Student: The target is the large ribosomal subunit protein uL24c from Pyropia yezoensis.

Target sequence: MKGPSKTTKNNTKIKLKKGDLVQVISGSDKTKTGEIIAIIYKTNKVIVKGINLKVKHKKPQQEGETGEIIKFEAPIHTSNVMLFSEQNNIASRSSVIINDKGQKIRKLKKTGELIK

Starting nanobody, numbered sequentially: QVQLVESGGGLVQPGGSLRLSCAASGSISFPLVMGWYRQAPGKQRELVAHISLGGMTYYADSVKGRFTISRDNAKNTVYLQMNSLKPEDTAVYYCNERRLTFGPNSDEFDFDNGSWGQGTQVTVSS

Folding the sequences together gives this model.
Amino acid sequence: MKGPSKTTKNNTKIKLKKGDLVQVISGSDKTKTGEIIAIIYKTNKVIVKGINLKVKHKKPQQEGETGEIIKFEAPIHTSNVMLFSEQNNIASRSSVIINDKGQKIRKLKKTGELIK
Amino acid sequence: QVQLVESGGGLVQPGGSLRLSCAASGSISFPLVMGWYRQAPGKQRELVAHISLGGMTYYADSVKGRFTISRDNAKNTVYLQMNSLKPEDTAVYYCNERRLTFGPNSDEFDFDNGSWGQGTQVTVSS
Repeated sequence: MKGPSKTTKNNTKIKLKKGDLVQVISGSDKTKTGEIIAIIYKTNKVIVKGINLKVKHKKPQQEGETGEIIKFEAPIHTSNVMLFSEQNNIASRSSVIINDKGQKIRKLKKTGELIK
Repeated sequence: QVQLVESGGGLVQPGGSLRLSCAASGSISFPLVMGWYRQAPGKQRELVAHISLGGMTYYADSVKGRFTISRDNAKNTVYLQMNSLKPEDTAVYYCNERRLTFGPNSDEFDFDNGSWGQGTQVTVSS
């Protein structure tokens, strides 16, 4: 039964949270791992520490400022990463379960590990 | 509106050390890059160091090995540990933060113009 207003959560595709360890599964950073440090819900992207590193050259925009080189982690789409188990050295998708205390917990499908 | 509060400047002898700090306050979603700039009398403002959200650093050649930038993302605070200070390091030091902005397409992004602190004087003199 759908409640009258269950609008606070509709991002079932984004099961990832800040602090999660993930592995890149495609692209030039494939196999690298890193911690999610930001989530961008509007575009289904994450920022992962040490992943998708970019260099941007900024022209001077403010009085007294010189041109500059900015290095940063650029967003990467969530379809290109998976939760990573350090214990088992393997990337895995997850499912949501409810523990004995009624709390939602994620379970790694390949390992059975529970994560918050 | 982001507000930057700087501290730690002062007068020090050559070879001395100072630690600058800068706390960003206000509505902060992604202070993607924070950094320190400096401007000496009669010179253009120059980058000293910056640090990304994930901790990736960049230093001007003139300060490599002597200065260390770090950040505490929980406090939105950036630090600059300045060791082995030289008279040439004398300048007003400015804190800067920049945030990621997004265009209408999912692959387009840029940095906003950023916010600047008021500056703190560092003077290295015998």

Tutor: The structures and binding effects here may be plausible, but all are computed rather than measured.

Student: Take F109Y and F111Y in the binder's CDR3. F109 rests on the target's F72 and A74, and F111 on its K56, I70 and F72. Is this variant a worse binder?

Tutor: No, it is predicted to bind about the same. Y109 meets the target's A74 and P75, Y111 keeps only I70, and binder L32 leaves F72. The added hydroxyls find no hydrogen bonds and seem to offer nothing. The parent sequence stays.

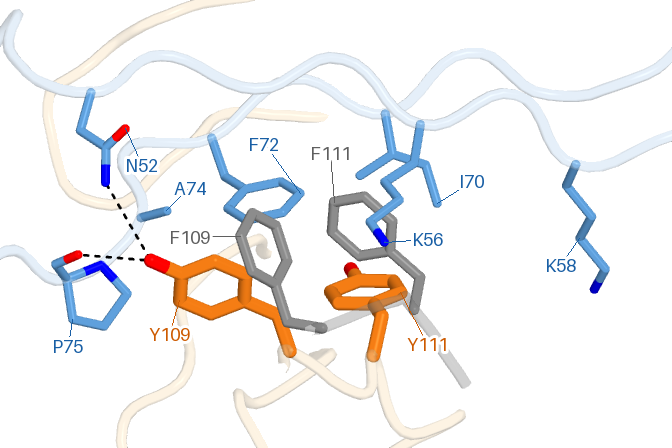
F109Y and F111Y near target K56, I70, F72, A74 and P75, with old side chains gray, new ones orange and target residues blue. These views use one predicted model apiece and draw its polar contacts as dashes; the description keeps to bonds found in a majority of the models.

Student: Binder V33 in CDR1 touches target I70, and L53 in CDR2 touches target I37. Do V33Q and L53V leave binding intact?

Tutor: No, predicted binding suffers. Both contacts survive, and Q33 adds a hydrogen bond to the target's K71 backbone. A polar amide beside isoleucine, or valine's shorter reach, may cost more than that bond returns.

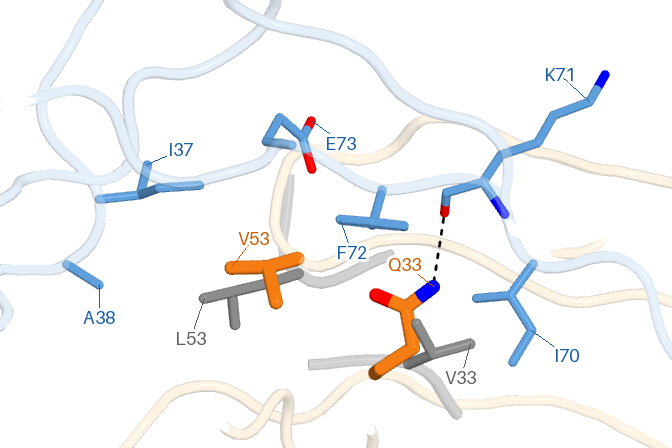
V33Q and L53V near target I37, I70 and K71.

Student: Should H50E with D107W keep, gain or lose binding? In CDR2, H50 bonds to the target's I69 backbone and lies against I70. In CDR3, D107 grazes target K45.

Tutor: It is likely to keep it, and the parent sequence stands. E50 loses the bond, and binder D110 loses its salt bridge to target K56. W107 covers the target's F72, A74 and P75, and framework Q44 bonds to its E65 backbone, so gains may offset losses.

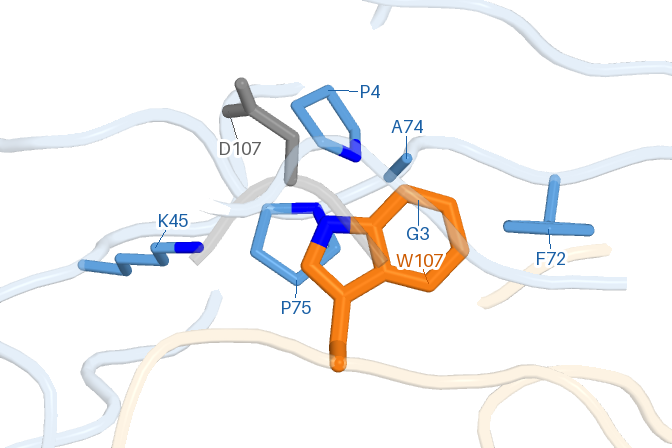
D107W near target K45, F72, A74 and P75, with the old binder overlaid on the new pose.

Student: Next come Y58K and D107Y. CDR2's Y58 only brushes target I69 and K71, as D107 does K45. Is the binder worse for them?

Tutor: No, it is predicted to bind better, and this becomes the parent sequence. The contacts don't explain why: binder K58 just skims I69, Y107 has no stable partner, and D110's salt bridge disappears.

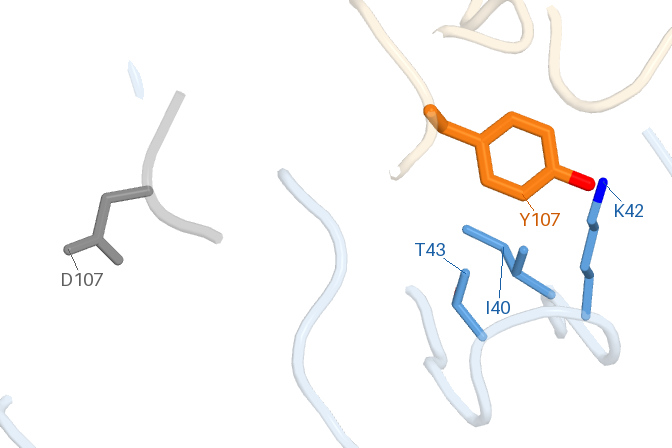
D107Y near target I40, K42 and T43, with the old binder overlaid on the new pose.

Student: CDR1's L32 sits on target F72, and CDR2's M56 on target L53, K71 and F72. Does binding survive L32I with M56I?

Tutor: Yes, and the prediction improves, so both swaps join the parent sequence. I32 keeps F72, while I56 keeps the target's L53 and K71. In CDR3, L100 now reaches target F72, Y107 reaches A74, and F111 reaches H57. Stiffer, branched isoleucines may seat the loops better while staying hydrophobic, though neither swap can be credited alone.

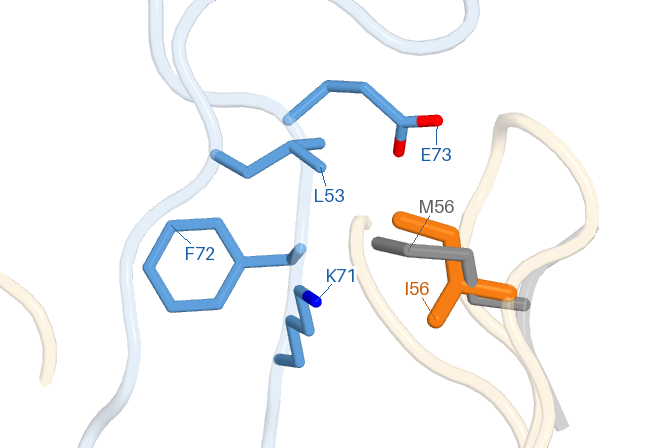
M56I near target L53, K71 and F72.

Student: What is expected of R98V with F111P? CDR3's R98 forms a salt bridge with target E68 and touches I70. F111 spans the target's K56, H57, K58, E68 and I70.

Tutor: Binding is likely to hold level, so neither is adopted. V98 makes no lasting contact, but P111 retains K56, K58 and I70, and its backbone bonds to target K58. Framework L47 also meets E68. These additions may make up for the salt bridge.

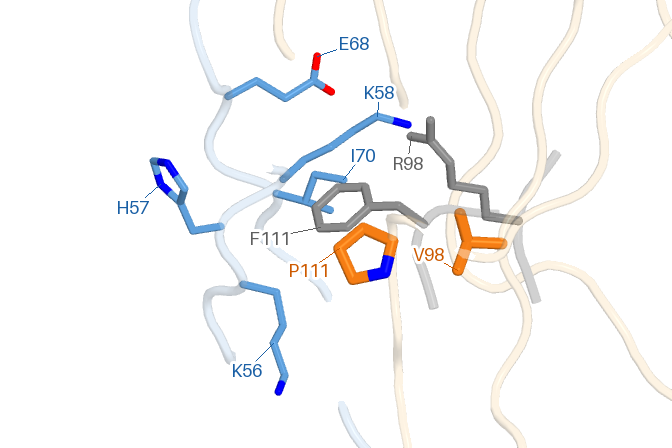
R98V and F111P near target K56, K58, E68 and I70.

Student: Now F111P comes with N105D, in CDR3, where N105's backbone bonds to target K45. Is that a worse binder?

Tutor: No, it is modelled as about equal, and the parent sequence remains. D105 loses steady contact, despite a charge that might suit lysine. P111 keeps target K56 and K58, while binder L47 and H50 engage target E68. The interface appears able to rearrange around the missing ring.

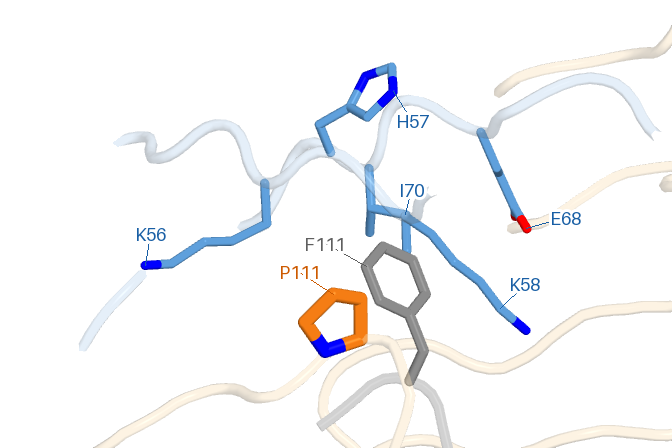
F111P near target K56, H57, K58, E68 and I70.

Student: Binder I32 lies on target F72, and binder L53 now on target I37 and I47. Do I32T and L53F preserve binding?

Tutor: No, they are predicted to impair it severely, and the pose shifts. T32 lets go of F72, F53 keeps only I37, and binder Y107 leaves target A74 and P75. Threonine may be too polar for its aromatic neighbour, or phenylalanine too bulky for leucine's place.

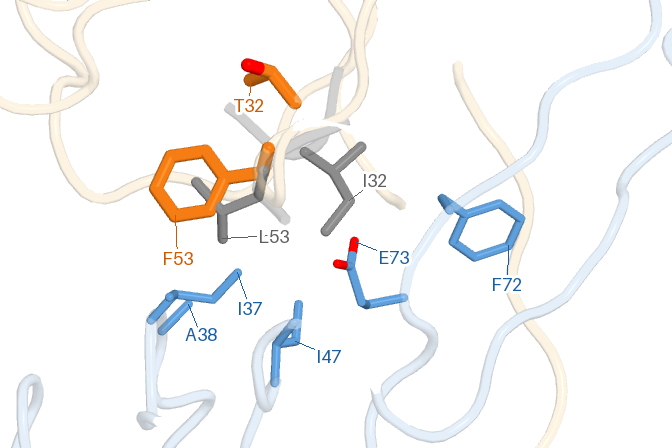
I32T and L53F near target I37, I47 and F72.

Student: CDR2's G54 bonds through its backbone to target E73, and Y107 rests on target A74 and P75. Keep, gain or lose with G54P and Y107F?

Tutor: A large loss is likely, and no reliable pose emerges from which to read contacts. Proline lacks a backbone NH and cannot take many of glycine's conformations, making it the likelier culprit, though Y107F isn't cleared.

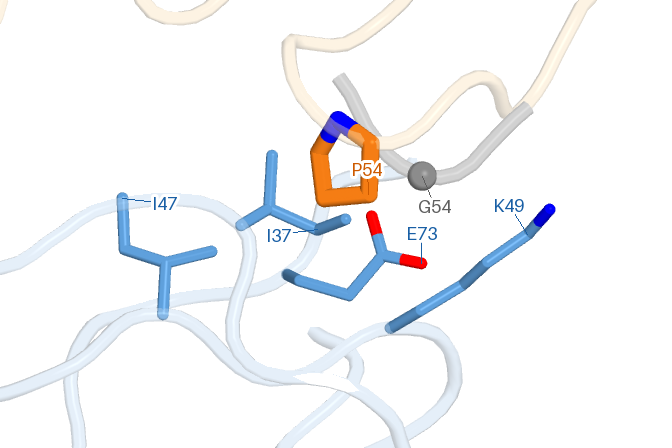
G54P near target I37, I47, K49 and E73.

Student: Is the binder worse after H50L and S52V? H50 bonds to the target's I69 backbone and touches I70, while CDR2's S52 bonds to target E73 and touches F72.

Tutor: Yes, far worse in the prediction. L50 and V52 still touch I70 and F72, but both hydrogen bonds vanish, as does G54's bond to E73. The H50E variant loses the I69 bond without net harm, so I suspect the loss around E73 matters more.

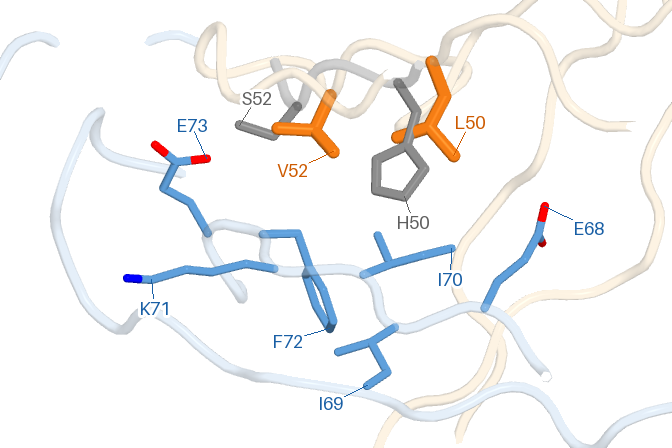
H50L and S52V near target I69, I70, F72 and E73.

Student: Do L53P and S106K leave binding intact? Binder L53 contacts target I37 and I47, whereas CDR3's S106 hardly meets target K45.

Tutor: No, computed binding falls sharply. P53 only grazes the target, K106 finds no regular partner, and binder I32 leaves F72. Proline probably removes useful packing and may distort CDR2, while lysine could be unwelcome near K45.

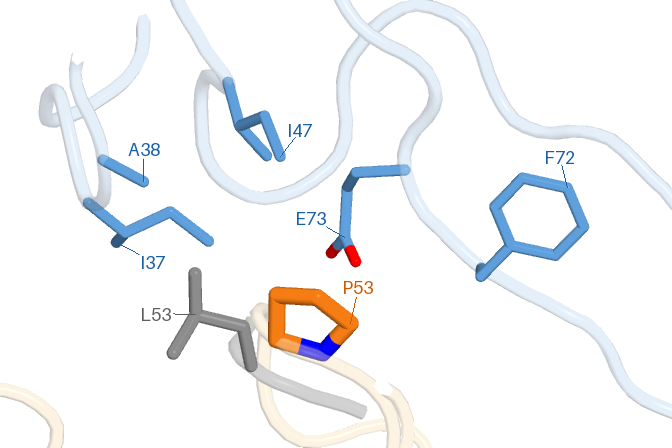
L53P near target I37, I47, F72 and E73.

Student: How should R98I with F111P fare, again replacing the salt bridge to target E68 and the ring across target K56 to K58, E68 and I70?

Tutor: It is likely to keep about the same binding, leaving the parent sequence unchanged. I98 just brushes I70, and P111 again bonds through its backbone to target K58. Framework R45 pairs with target E65, and binder L47 meets E68. Once more, new contacts seem to compensate.

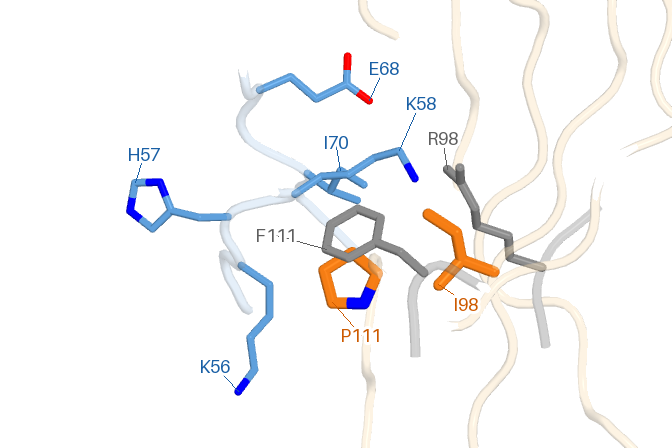
R98I and F111P near target K56, K58, E68 and I70.

Student: Consider L53V with I56T. The binder's L53 touches target I37 and I47, and its I56 touches the target's own L53 and K71. Is this worse?

Tutor: Yes, it is predicted to bind much worse. V53 misses I47, and T56 gives up target L53 while bonding to E73. Binder F30 also leaves target I40. The new hydrogen bond apparently cannot repay the lost hydrophobic packing.

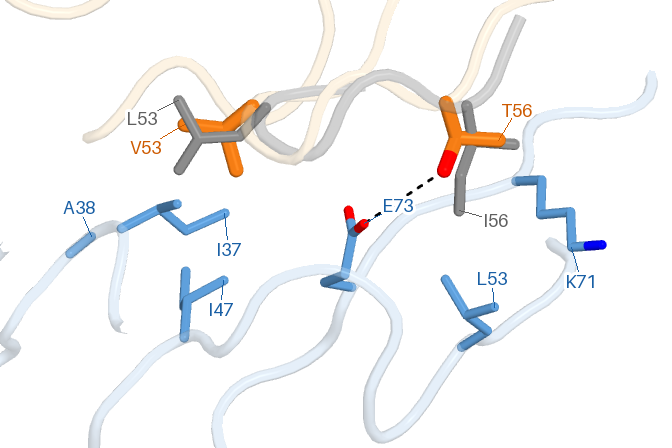
L53V and I56T near target I37, I47, L53, K71 and E73.

Student: In CDR3, L100 lies on target F72 and P75, and Y107 on A74 and P75. Does binding withstand L100W and Y107W?

Tutor: No, it is expected to weaken. W100 keeps P75 but trades F72 for I40, and W107 moves to target T43. Tryptophan at 107 reaches A74 and P75 in the earlier D107W variant, so the trouble may be bulk at 100, or two large rings crowding each other.

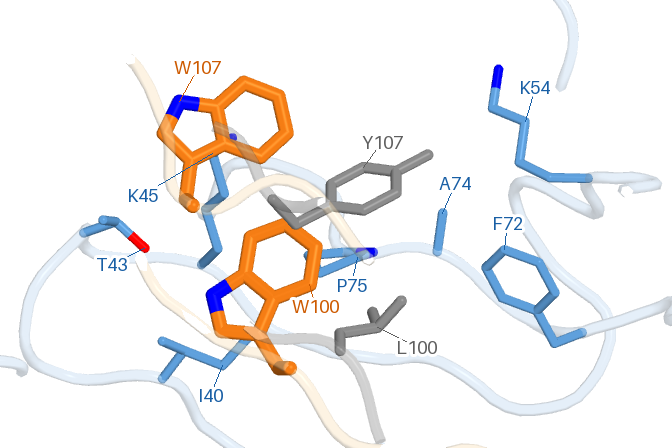
L100W and Y107W near target I40, T43, F72, A74 and P75.

Student: And L53N with Y107S, replacing the leucine on target I37 and I47 and the tyrosine on A74 and P75? Keep, gain or lose?

Tutor: It is likely to lose a great deal. N53 retains only I37, S107 merely skims target K45, and binder I56 comes off target L53. Small polar side chains probably leave both hydrophobic patches poorly covered.

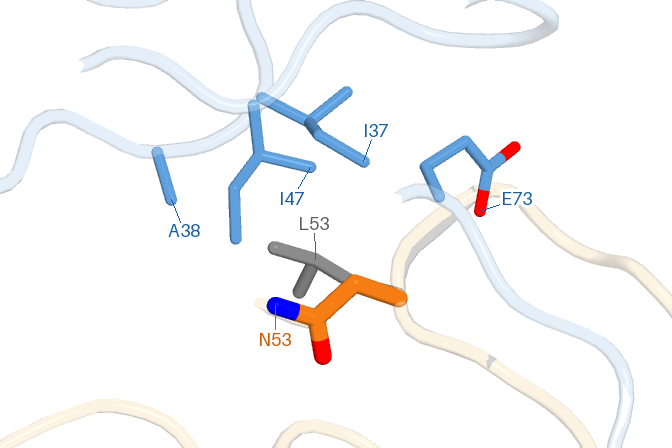
L53N near target I37, A38, I47 and E73.

Student: Which design is best overall?

Tutor: The one carrying L32I, M56I, Y58K and D107Y. It is predicted to bind far better than the start, with a confidently modelled interface.

Final sequence: QVQLVESGGGLVQPGGSLRLSCAASGSISFPIVMGWYRQAPGKQRELVAHISLGGITKYADSVKGRFTISRDNAKNTVYLQMNSLKPEDTAVYYCNERRLTFGPNSYEFDFDNGSWGQGTQVTVSS

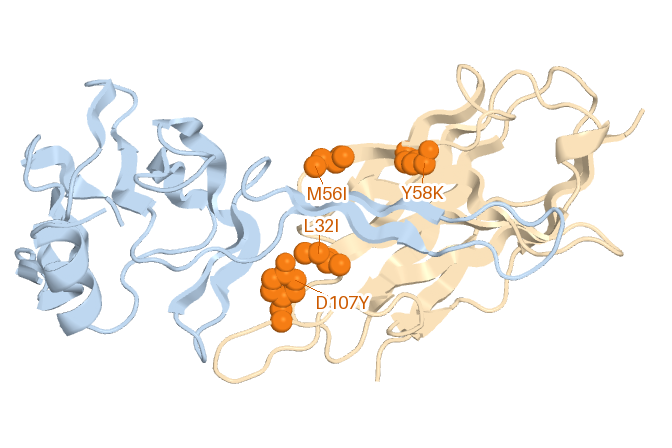
The final complex, with the target pale blue, the binder pale orange and side chains that differ from the start as orange spheres.

Student: What does this target want from a binder?

Tutor: The predictions favor hydrophobic side chains of the right size along its strands. Binder I32, V33 and L100 gather around target F72, and I56 covers target L53 and K71. Binder F30 and L53 cover the patch around target I47, while F102 and Y107 rest on P75. Leucine looks best at binder position 53: every replacement comes in a losing variant, though always with a second swap.

They also favor polar anchors among that packing, especially binder S52 and the G54 backbone for target E73, supported by H50 on the I69 backbone and Y37 on E68. Binder positions 98, 105, 109 and 111 look more forgiving in the combinations tried, and the benefit of K58 with Y107 is only partly accounted for by the final contacts.

The predictions argue against proline at 53 or 54, polar residues at 32, 33, 53 or 56, making both 50 and 52 hydrophobic, and paired tryptophans at 100 and 107.